Reshaping a minibinder against a GntR-family regulator

The target is a DNA-binding transcriptional regulator of the GntR family from Jiangella, possibly just one domain of it. The site is a mostly helical surface of nonpolar, polar and charged side chains.

Target sequence: MVTTDALTESSTLPETVADWIERAIIDGRFPEGARIRELAIAKELEVSRAPVREALRVLAGRGLVRHVPNVGAVSSGMSRQTVREVYGLRALIEADMARAAVPRLGPAEVERMEALLAQVLELSASGEWELMFQTAWRWREILYDASGNRTALEVVRQLRARISSVPHGLRDDPEHVTLNNIFYRQATTAVRNGNAEAVAALVSAFLCQTGDQVLEYFRQRVAGADEPAAGHRPA

Starting 77-residue minibinder: SKSKRRKILKLAEELSEVMTDDPAIFKLAVQIVARRSGSSGESDKSFKEGLKQMDPPSEDNPEGKKIFEKLKKEIKK

Modelled complex:
């Protein structure tokens, strides 16, 4: 629970509560549109309302919670529909940026992307998942920056922040990690070969598959948790 | 099976190390991961379809050829 061993780490109580609520949203306890009531959460977690209120503000900054006038905090949800919409939109935008970027990449940028691939693979092999995904994103930022479409990249960053890219429980999934490795190897080769259409197709397929894995992750977690509709307020 | 799927996926990763310019490898990996619960016959058909979309490794790539034959064998089990 939130009031246990998590407090022995360097996180603050509001951060710990925010992680708990985020997990509950991902687990389907708070579907899109569900109210997240401060007092009920505070009671369940045996904390005061102040850290809960702060956690909800953190989650609002991440796009996981909305403040609705006269209602309070409402889950933005990682509903099945929202995940499909976000990853579908990312696939379109990021593939287009990749296509435009490939002919604009210079040798120095390609060398940096090859070095980042090597780091991704080393971090993957050593189980350094968080740093591996951060390094992998740097690879994609070089690519997308080269497209010259600053507006598209800003939109993608906002979409990434909304879903936190990949849930923690998926980041160390061997199947996802293996797909990630294959993708970056093949995309980097396509970049080196100047094959814009191959890079675009790989980016699109990778994002669509990642979205499907997120949906499957939610499906598995809901099967192991209480039905969110049963806990839905104010009924 | 989950064991068969993991073994096939690991072989696809090994193949990607020596055939970095064949996008069909990523497509096969996607099909392996995207397996839906259902009869094992449907899973085997999906793997066989993915395999058909791949060009065999060239004679200039004996390590790729070796891995590809292992992959074919695992899919057909």
């Amino acid at each position: 629970m939130v009031t246990t061993d998590a407090l022995t780490e360097s996180s603050t109580l509001p951060e710990t509560v925010a992680d708990w609520i985020e997990r509950a949203i991902i687990d389907g306890r708070f579907p899109e549109g569900a109210r997240i009531r401060e007092l009920a959460i505070a009671k369940e977690l045996e904390v005061s309302r102040a850290p809960v209120r702060e956690a909800l503000r953190v989650l609002a900054g991440r796009g996981l919670v909305r403040h609705v006038p006269n209602v309070g905090a409402v889950s933005s949800g990682m509903s099945r529909q929202t995940v499909r919409e976000v990853y579908g939109l990312r696939a379109l935008i990021e593939a287009d940026m990749a296509r435009a970027a490939v002919p604009r990449l210079g040798p120095a940028e390609v060398e940096r992307m090859e070095a980042l691939l090597a780091q991704v693979l080393e971090l993957s092999a050593s189980g350094e998942w968080e740093l591996m995904f951060q390094t992998a994103w740097r690879w994609r930022e070089i690519l997308y920056d080269a497209s010259g479409n600053r507006t598209a990249l800003e939109v993608v960053r906002q979409l990434r922040a909304r879903i936190s890219s990949v849930p923690h429980g998926l980041r160390d999934d061997p199947e996802h990690v293996t797909l990630n490795n294959i993708f970056y190897r093949q995309a980097t080769t396509a970049v080196r070969n100047g094959n814009a259409e191959a890079v675009a197709a790989l980016v699109s397929a990778f994002l669509c598959q990642t979205g499907d894995q997120v949906l499957e992750y939610f499906r598995q977690r809901v099967a192991g948790a209480d039905e969110p509709a049963a806990g839905h307020r104010p009924a | 099976s989950k064991s068969k799927r993991r073994k096939i996926l690991k072989l696809a990763e090994e193949l990607s190390e020596v055939m970095t310019d064949d996008p069909a490898i990523f497509k096969l990996a996607v099909q392996i991961v995207a397996r839906r619960s259902g009869s094992s016959g449907e899973s085997d058909k999906s793997f066989k379809e993915g395999l058909k979309q791949m060009d065999p490794p060239s004679e200039d790539n004996p390590e790729g050829k070796k891995i590809f034959e292992k992959l074919k064998k695992e899919i057909k089990k």

All structures here are computer models, and every effect on binding is predicted from them rather than measured.

Initially, the binder's first helix lies along target Glu175, Thr178, Ile182 and Arg185, a loop passes target Gln186, and the second helix sets Phe26 against a nonpolar patch. Each round edits the best design so far, called the parent sequence. Edited positions always belong to the binder.

Round 1 changes threonine 20 to proline. The variant's engagement with the target likely intensifies. Thr20 hydrogen-bonds to target Thr189 and rests against it. Pro20 keeps only the packing, but takes over from binder Met19 a backbone hydrogen bond to target Gln186. Proline restricts the backbone, so it may steady this loop. The edit enters the parent sequence.

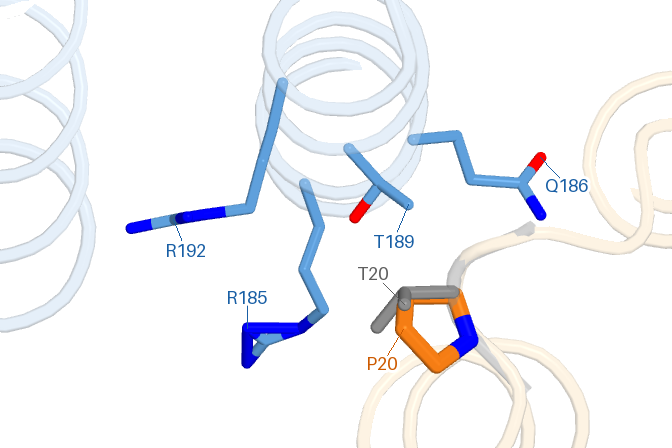
Threonine 20 to proline near target Gln186 and Thr189, with the old side chain gray, the new one orange and target residues blue. Here and below, any dashes link polar atoms that lie close in one sampled model; the text goes by what most predictions agree on, which may be fewer bonds.

Round 2 changes alanine 12 to glutamate, proline 20 to lysine, aspartate 22 to glutamate and phenylalanine 26 to tyrosine. Predicted binding deteriorates sharply. The variant cannot be placed reliably, so its contacts are unknown. The edits disturb both the parent's backbone bonds to target Gln186's partner residues and its main nonpolar contact, but none can be singled out, and all are dropped.

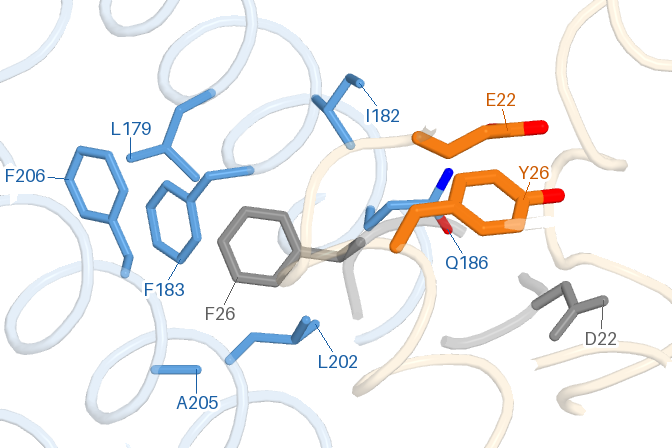
Phenylalanine 26 to tyrosine and aspartate 22 to glutamate near target Phe183, Gln186 and Leu202.

Round 3 changes valine 30 to isoleucine and alanine 34 to arginine. Computed binding is essentially unaltered. Ile30 keeps valine's contact with target Gln209 and also reaches Ala205, while Arg34 hydrogen-bonds to Gln209, which alanine only grazes. The extra contacts bring no clear gain, and the parent stays.

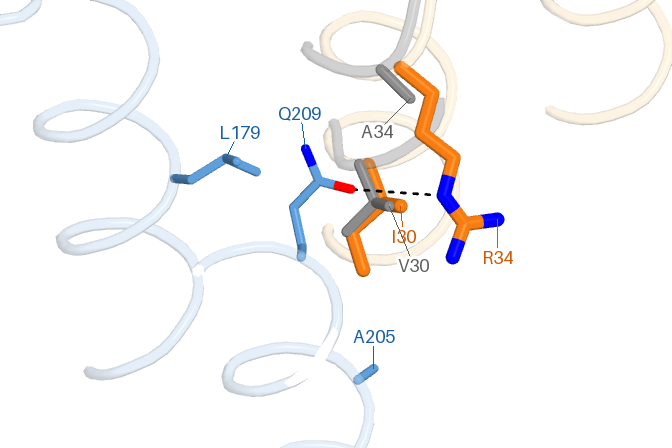
Valine 30 to isoleucine and alanine 34 to arginine near target Ala205 and Gln209.

Round 4 changes arginine 6 to valine, glutamate 13 to lysine, glutamate 17 to aspartate and proline 20 to tyrosine. Engagement likely fades greatly, and no dependable binding position emerges. In the parent, Glu13 hydrogen-bonds to target Asn181 and Glu17 forms a salt bridge with target Arg185. Reversing one charge and shortening the other side chain plausibly undermines this stretch. The edits are discarded.

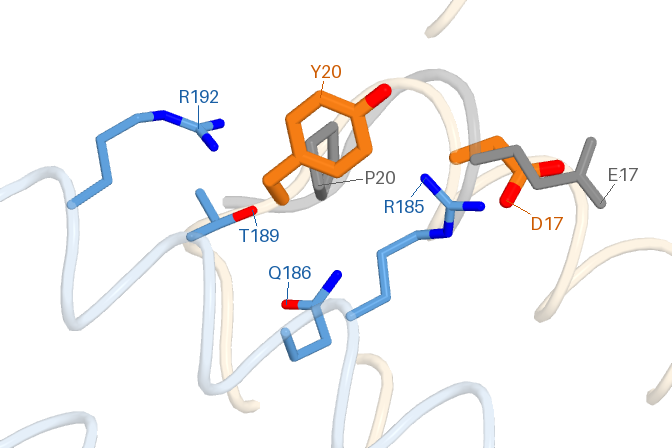
Proline 20 to tyrosine and glutamate 17 to aspartate near target Arg185, Gln186 and Thr189.

Round 5 changes arginine 6 to alanine and arginine 36 to isoleucine. Relative to the parent, predicted binding deteriorates. The parent's Arg6 leans on target Pro174, and its Arg36 forms salt bridges with target Asp173 and Glu175. Neither replacement keeps a lasting contact. Losing a positive charge beside this acidic patch is a likely cost, and the pair is dropped.

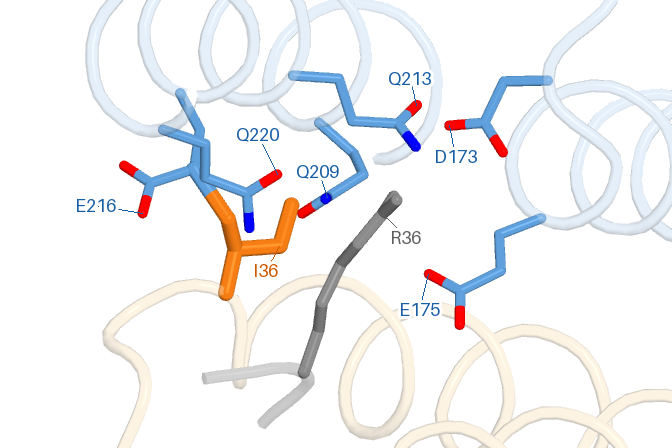
Arginine 36 to isoleucine near target Asp173 and Glu175.

Round 6 changes arginine 5 to serine and alanine 29 to valine. The computation gives weaker binding. Val29 fits against target Leu179 and Ile182 more fully than alanine, but Ser5 cannot reproduce arginine's salt bridge with target Glu175. Binder Glu13 also leaves target Thr178. The lost charge pair may outweigh the added packing, or valine may nudge the helices. Neither edit is kept.

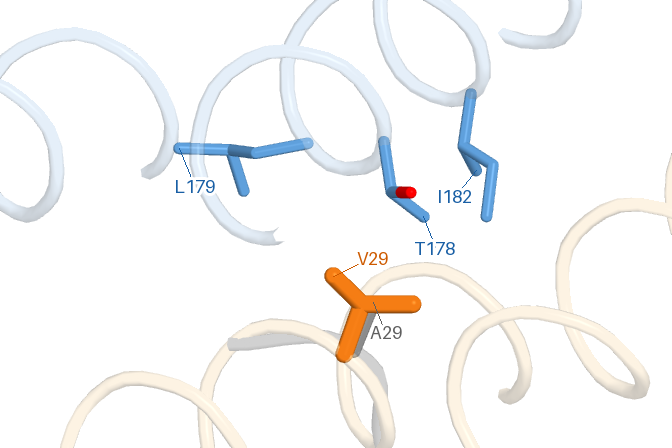
Alanine 29 to valine near target Thr178, Leu179 and Ile182.

Round 7 changes serine 16 to glutamate and glutamate 17 to alanine. Engagement likely drops steeply. Ala17 lets go of target Arg185, which pairs with binder Glu16 and Glu13 instead. Meanwhile Glu13 loses its hydrogen bond to target Asn181, and binder Phe26 its backbone bond to target Gln186. Moving the salt bridge apparently pulls neighboring contacts out of line, and the parent remains.

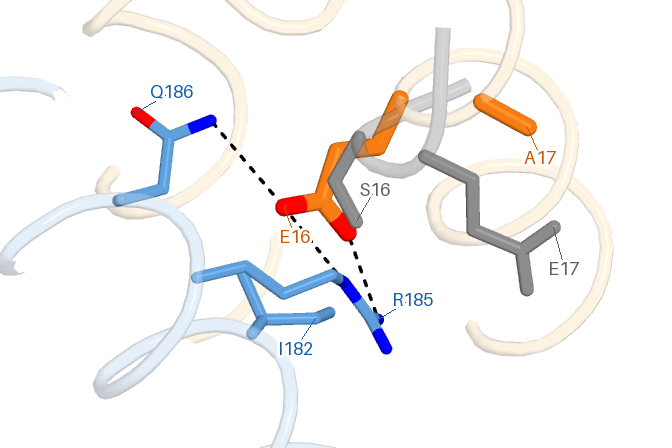
Serine 16 to glutamate and glutamate 17 to alanine near target Ile182 and Arg185.

Round 8 changes methionine 19 to glutamate. Predicted binding persists about unchanged. Both side chains merely brush target Gln186, suggesting that the chemistry here matters little, although binder Pro20 loses its backbone bond to that residue. The edit is not adopted.

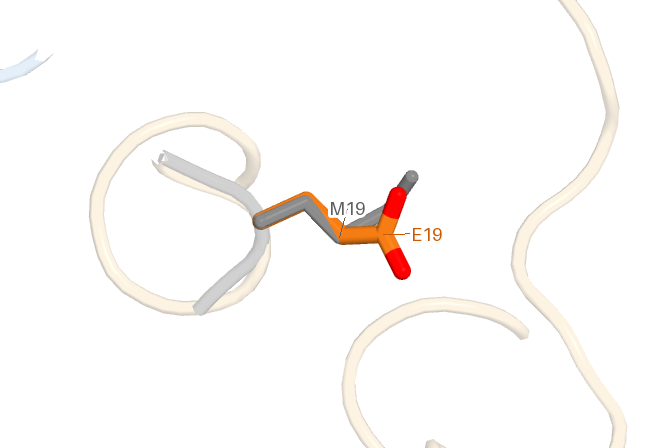
Methionine 19 to glutamate, with no target residue near enough to draw.

Round 9 changes serine 16 to glutamate alone. Computed binding is far weaker, with no trustworthy arrangement of the complex. Ser16 sits against target Ile182, where a longer, charged side chain is probably hard to accommodate. This edit could by itself account for the loss in round 7, and serine stays.

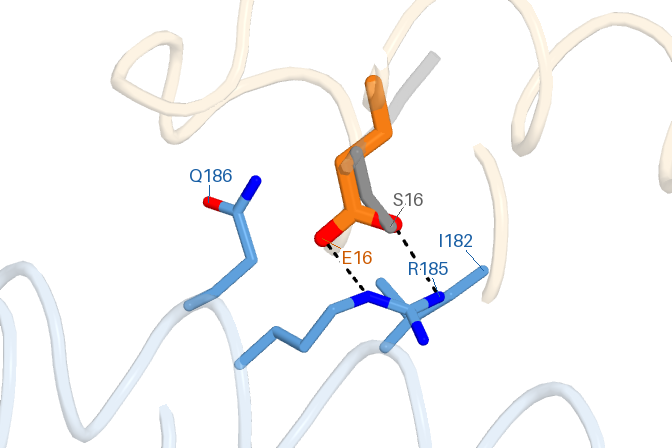
Serine 16 to glutamate near target Ile182, Arg185 and Gln186.

Round 10 changes proline 20 to alanine, phenylalanine 26 to tyrosine, valine 30 to tyrosine and alanine 34 to methionine. Engagement likely fades. Ala20 keeps proline's contacts, Tyr26 adds a hydrogen bond to target Gln209, Tyr30 adds one to target Asp212, and Met34 lies against target Asp212 and Gln213. These gains do not explain the decline, though a looser loop might contribute. The set is dropped.

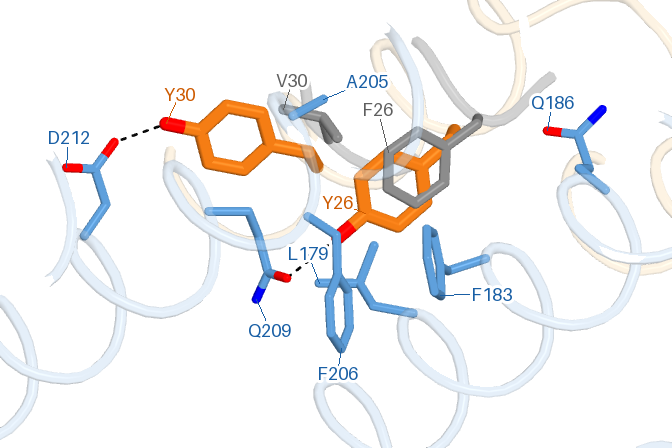
Phenylalanine 26 and valine 30, each to tyrosine, near target Phe183, Gln209 and Asp212.

Round 11 changes alanine 12 to arginine and glutamate 17 to asparagine. Predicted binding deteriorates severely, and the variant finds no convincing placement. Neutral asparagine cannot form Glu17's salt bridge with target Arg185, and arginine brings bulk and charge where Ala12 skims target Ile182. Either could be responsible, and both are discarded.

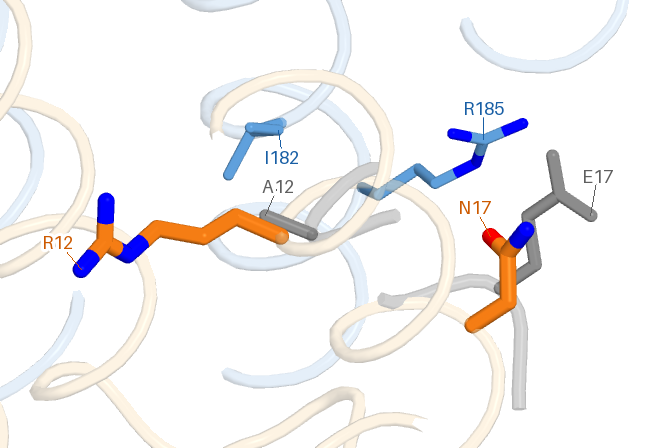
Glutamate 17 to asparagine and alanine 12 to arginine near target Ile182 and Arg185.

Round 12 changes arginine 5 to lysine, aspartate 22 to glutamate, phenylalanine 26 to tyrosine and alanine 34 to arginine. Computed binding is roughly unaltered. Lys5 preserves the salt bridge with target Glu175, while Glu22 and Tyr26 retain their predecessors' contacts. Arg34 gains a salt bridge with target Asp212, but binder Arg36 loses its own with target Asp173. The parent stays. Since Glu22 and Tyr26 are tolerated here, suspicion for round 2 shifts toward positions 12 and 20.

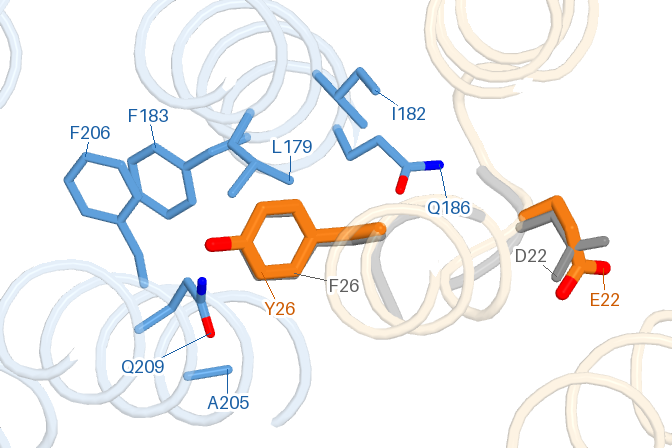
Phenylalanine 26 to tyrosine and aspartate 22 to glutamate near target Ile182, Phe183 and Gln186.

Round 13 changes serine 16 to arginine, glutamate 17 to glycine, aspartate 21 to glutamate and arginine 36 to histidine. Engagement likely falls a long way, and the binder's position becomes uncertain. The edits put bulk beside target Ile182 and remove the charges that pair with target Arg185, Asp173 and Glu175. Any of these could contribute, and nothing is kept.

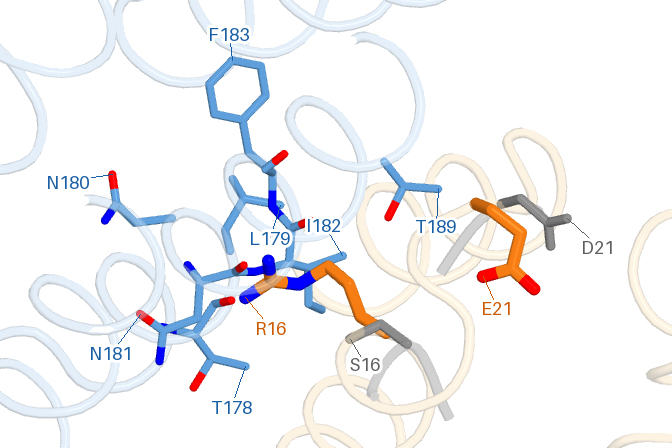
Aspartate 21 to glutamate and serine 16 to arginine, overlaid on the parent's pose, near target Ile182 and Thr189.

Round 14 changes lysine 2 to aspartate and glutamine 31 to lysine. Predicted binding improves. Neither position holds a contact with the target before or after, so the interface offers no explanation. Aspartate near the start of a helix can stabilize it, which is one possibility. Both edits join the parent sequence.

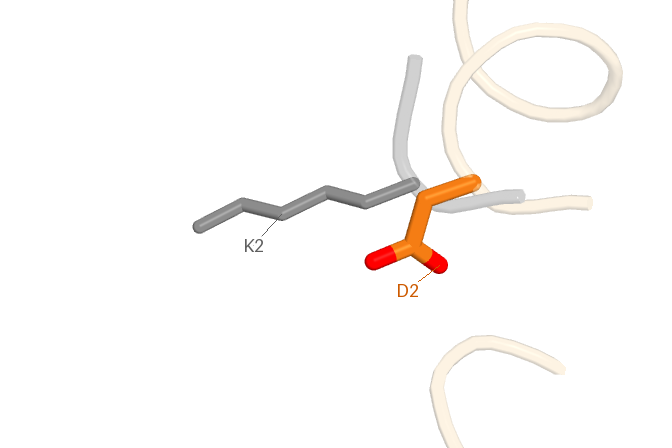
Lysine 2 to aspartate, with no target residue within drawing range.

Round 15 changes serine 43 to glycine. Computed binding stays much the same. This loop position has no persistent contact with the target as either residue, which fits the outcome, and serine is retained.

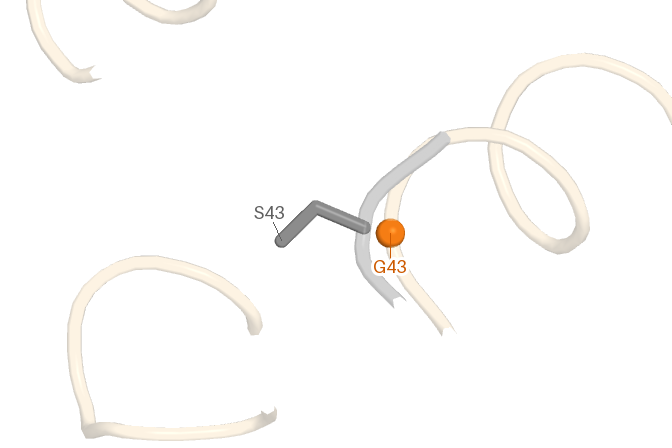
Serine 43 to glycine, with no target residue close enough to show.

Round 16 changes isoleucine 8 to methionine, phenylalanine 26 to leucine, alanine 34 to arginine and lysine 45 to glutamate. Engagement likely intensifies. Leu26 covers less of the nonpolar patch, giving up target Leu179, Ala205 and Phe206 but keeping Ile182, Phe183 and Leu202. Arg34 forms a salt bridge with target Asp212, while positions 8 and 45 stay clear of the interface. No single edit can be credited, especially as Arg34 appears earlier without a net gain. All four pass into the parent sequence.

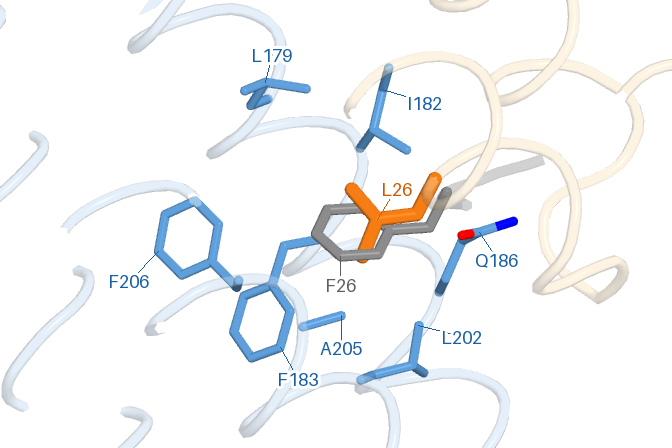
Phenylalanine 26 to leucine near target Ile182, Phe183 and Leu202.

Round 17 changes valine 33 to serine. Predicted binding deteriorates sharply. Val33 nestles against target Leu179, whereas the smaller, polar serine hardly reaches it, and binder Arg34 loses its salt bridge with target Asp212. Valine's nonpolar contact probably holds this part of the helix in place, and it stays.

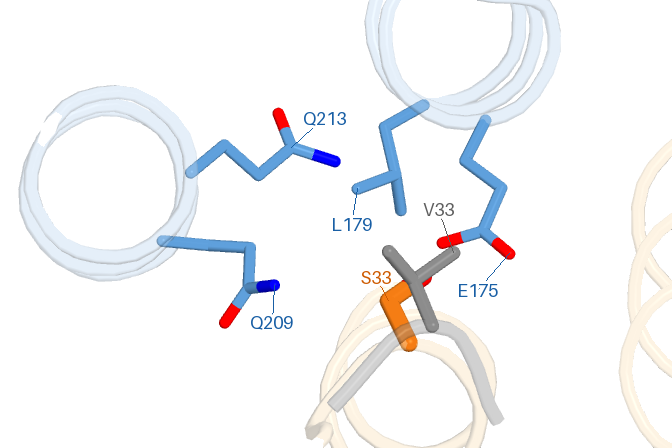
Valine 33 to serine near target Glu175, Leu179 and Gln209.

The best design overall comes from round 16 and carries Asp2, Met8, Pro20, Leu26, Lys31, Arg34 and Glu45. It is predicted to bind far better than the start, with a confidently modelled interface.

Final sequence: SDSKRRKMLKLAEELSEVMPDDPAILKLAVKIVRRRSGSSGESDESFKEGLKQMDPPSEDNPEGKKIFEKLKKEIKK

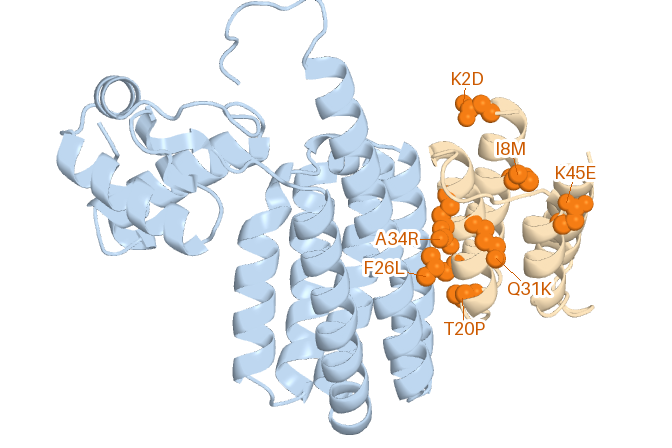
The final complex, with the target pale blue, the binder pale orange and side chains that differ from the start as orange spheres.

For this target, the predictions favor a nonpolar center bordered by matched charges. Binder position 26 suits a hydrophobic side chain against target Ile182, Phe183 and Leu202, and leucine is large enough. Position 33 favors valine over serine against target Leu179, while binder Leu9 and Val30 supply further packing. In the loop, proline is preferred to threonine at 20, and the backbone at 22 and 26 bonds to target Gln186.

Around that center, the models favor positive side chains at binder positions 5 and 36 facing target Glu175 and Asp173, and accommodate Arg34 facing target Asp212. They keep binder Glu13 at target Asn181 and Glu17 at target Arg185. Every variant lacking Glu17 fares far worse, though each carries other edits too.

The predictions argue against removing those established charge pairs, making position 33 small and polar, or placing long charged side chains beside target Ile182 at position 16 and probably 12. They also caution against adding bulk merely to make more contacts.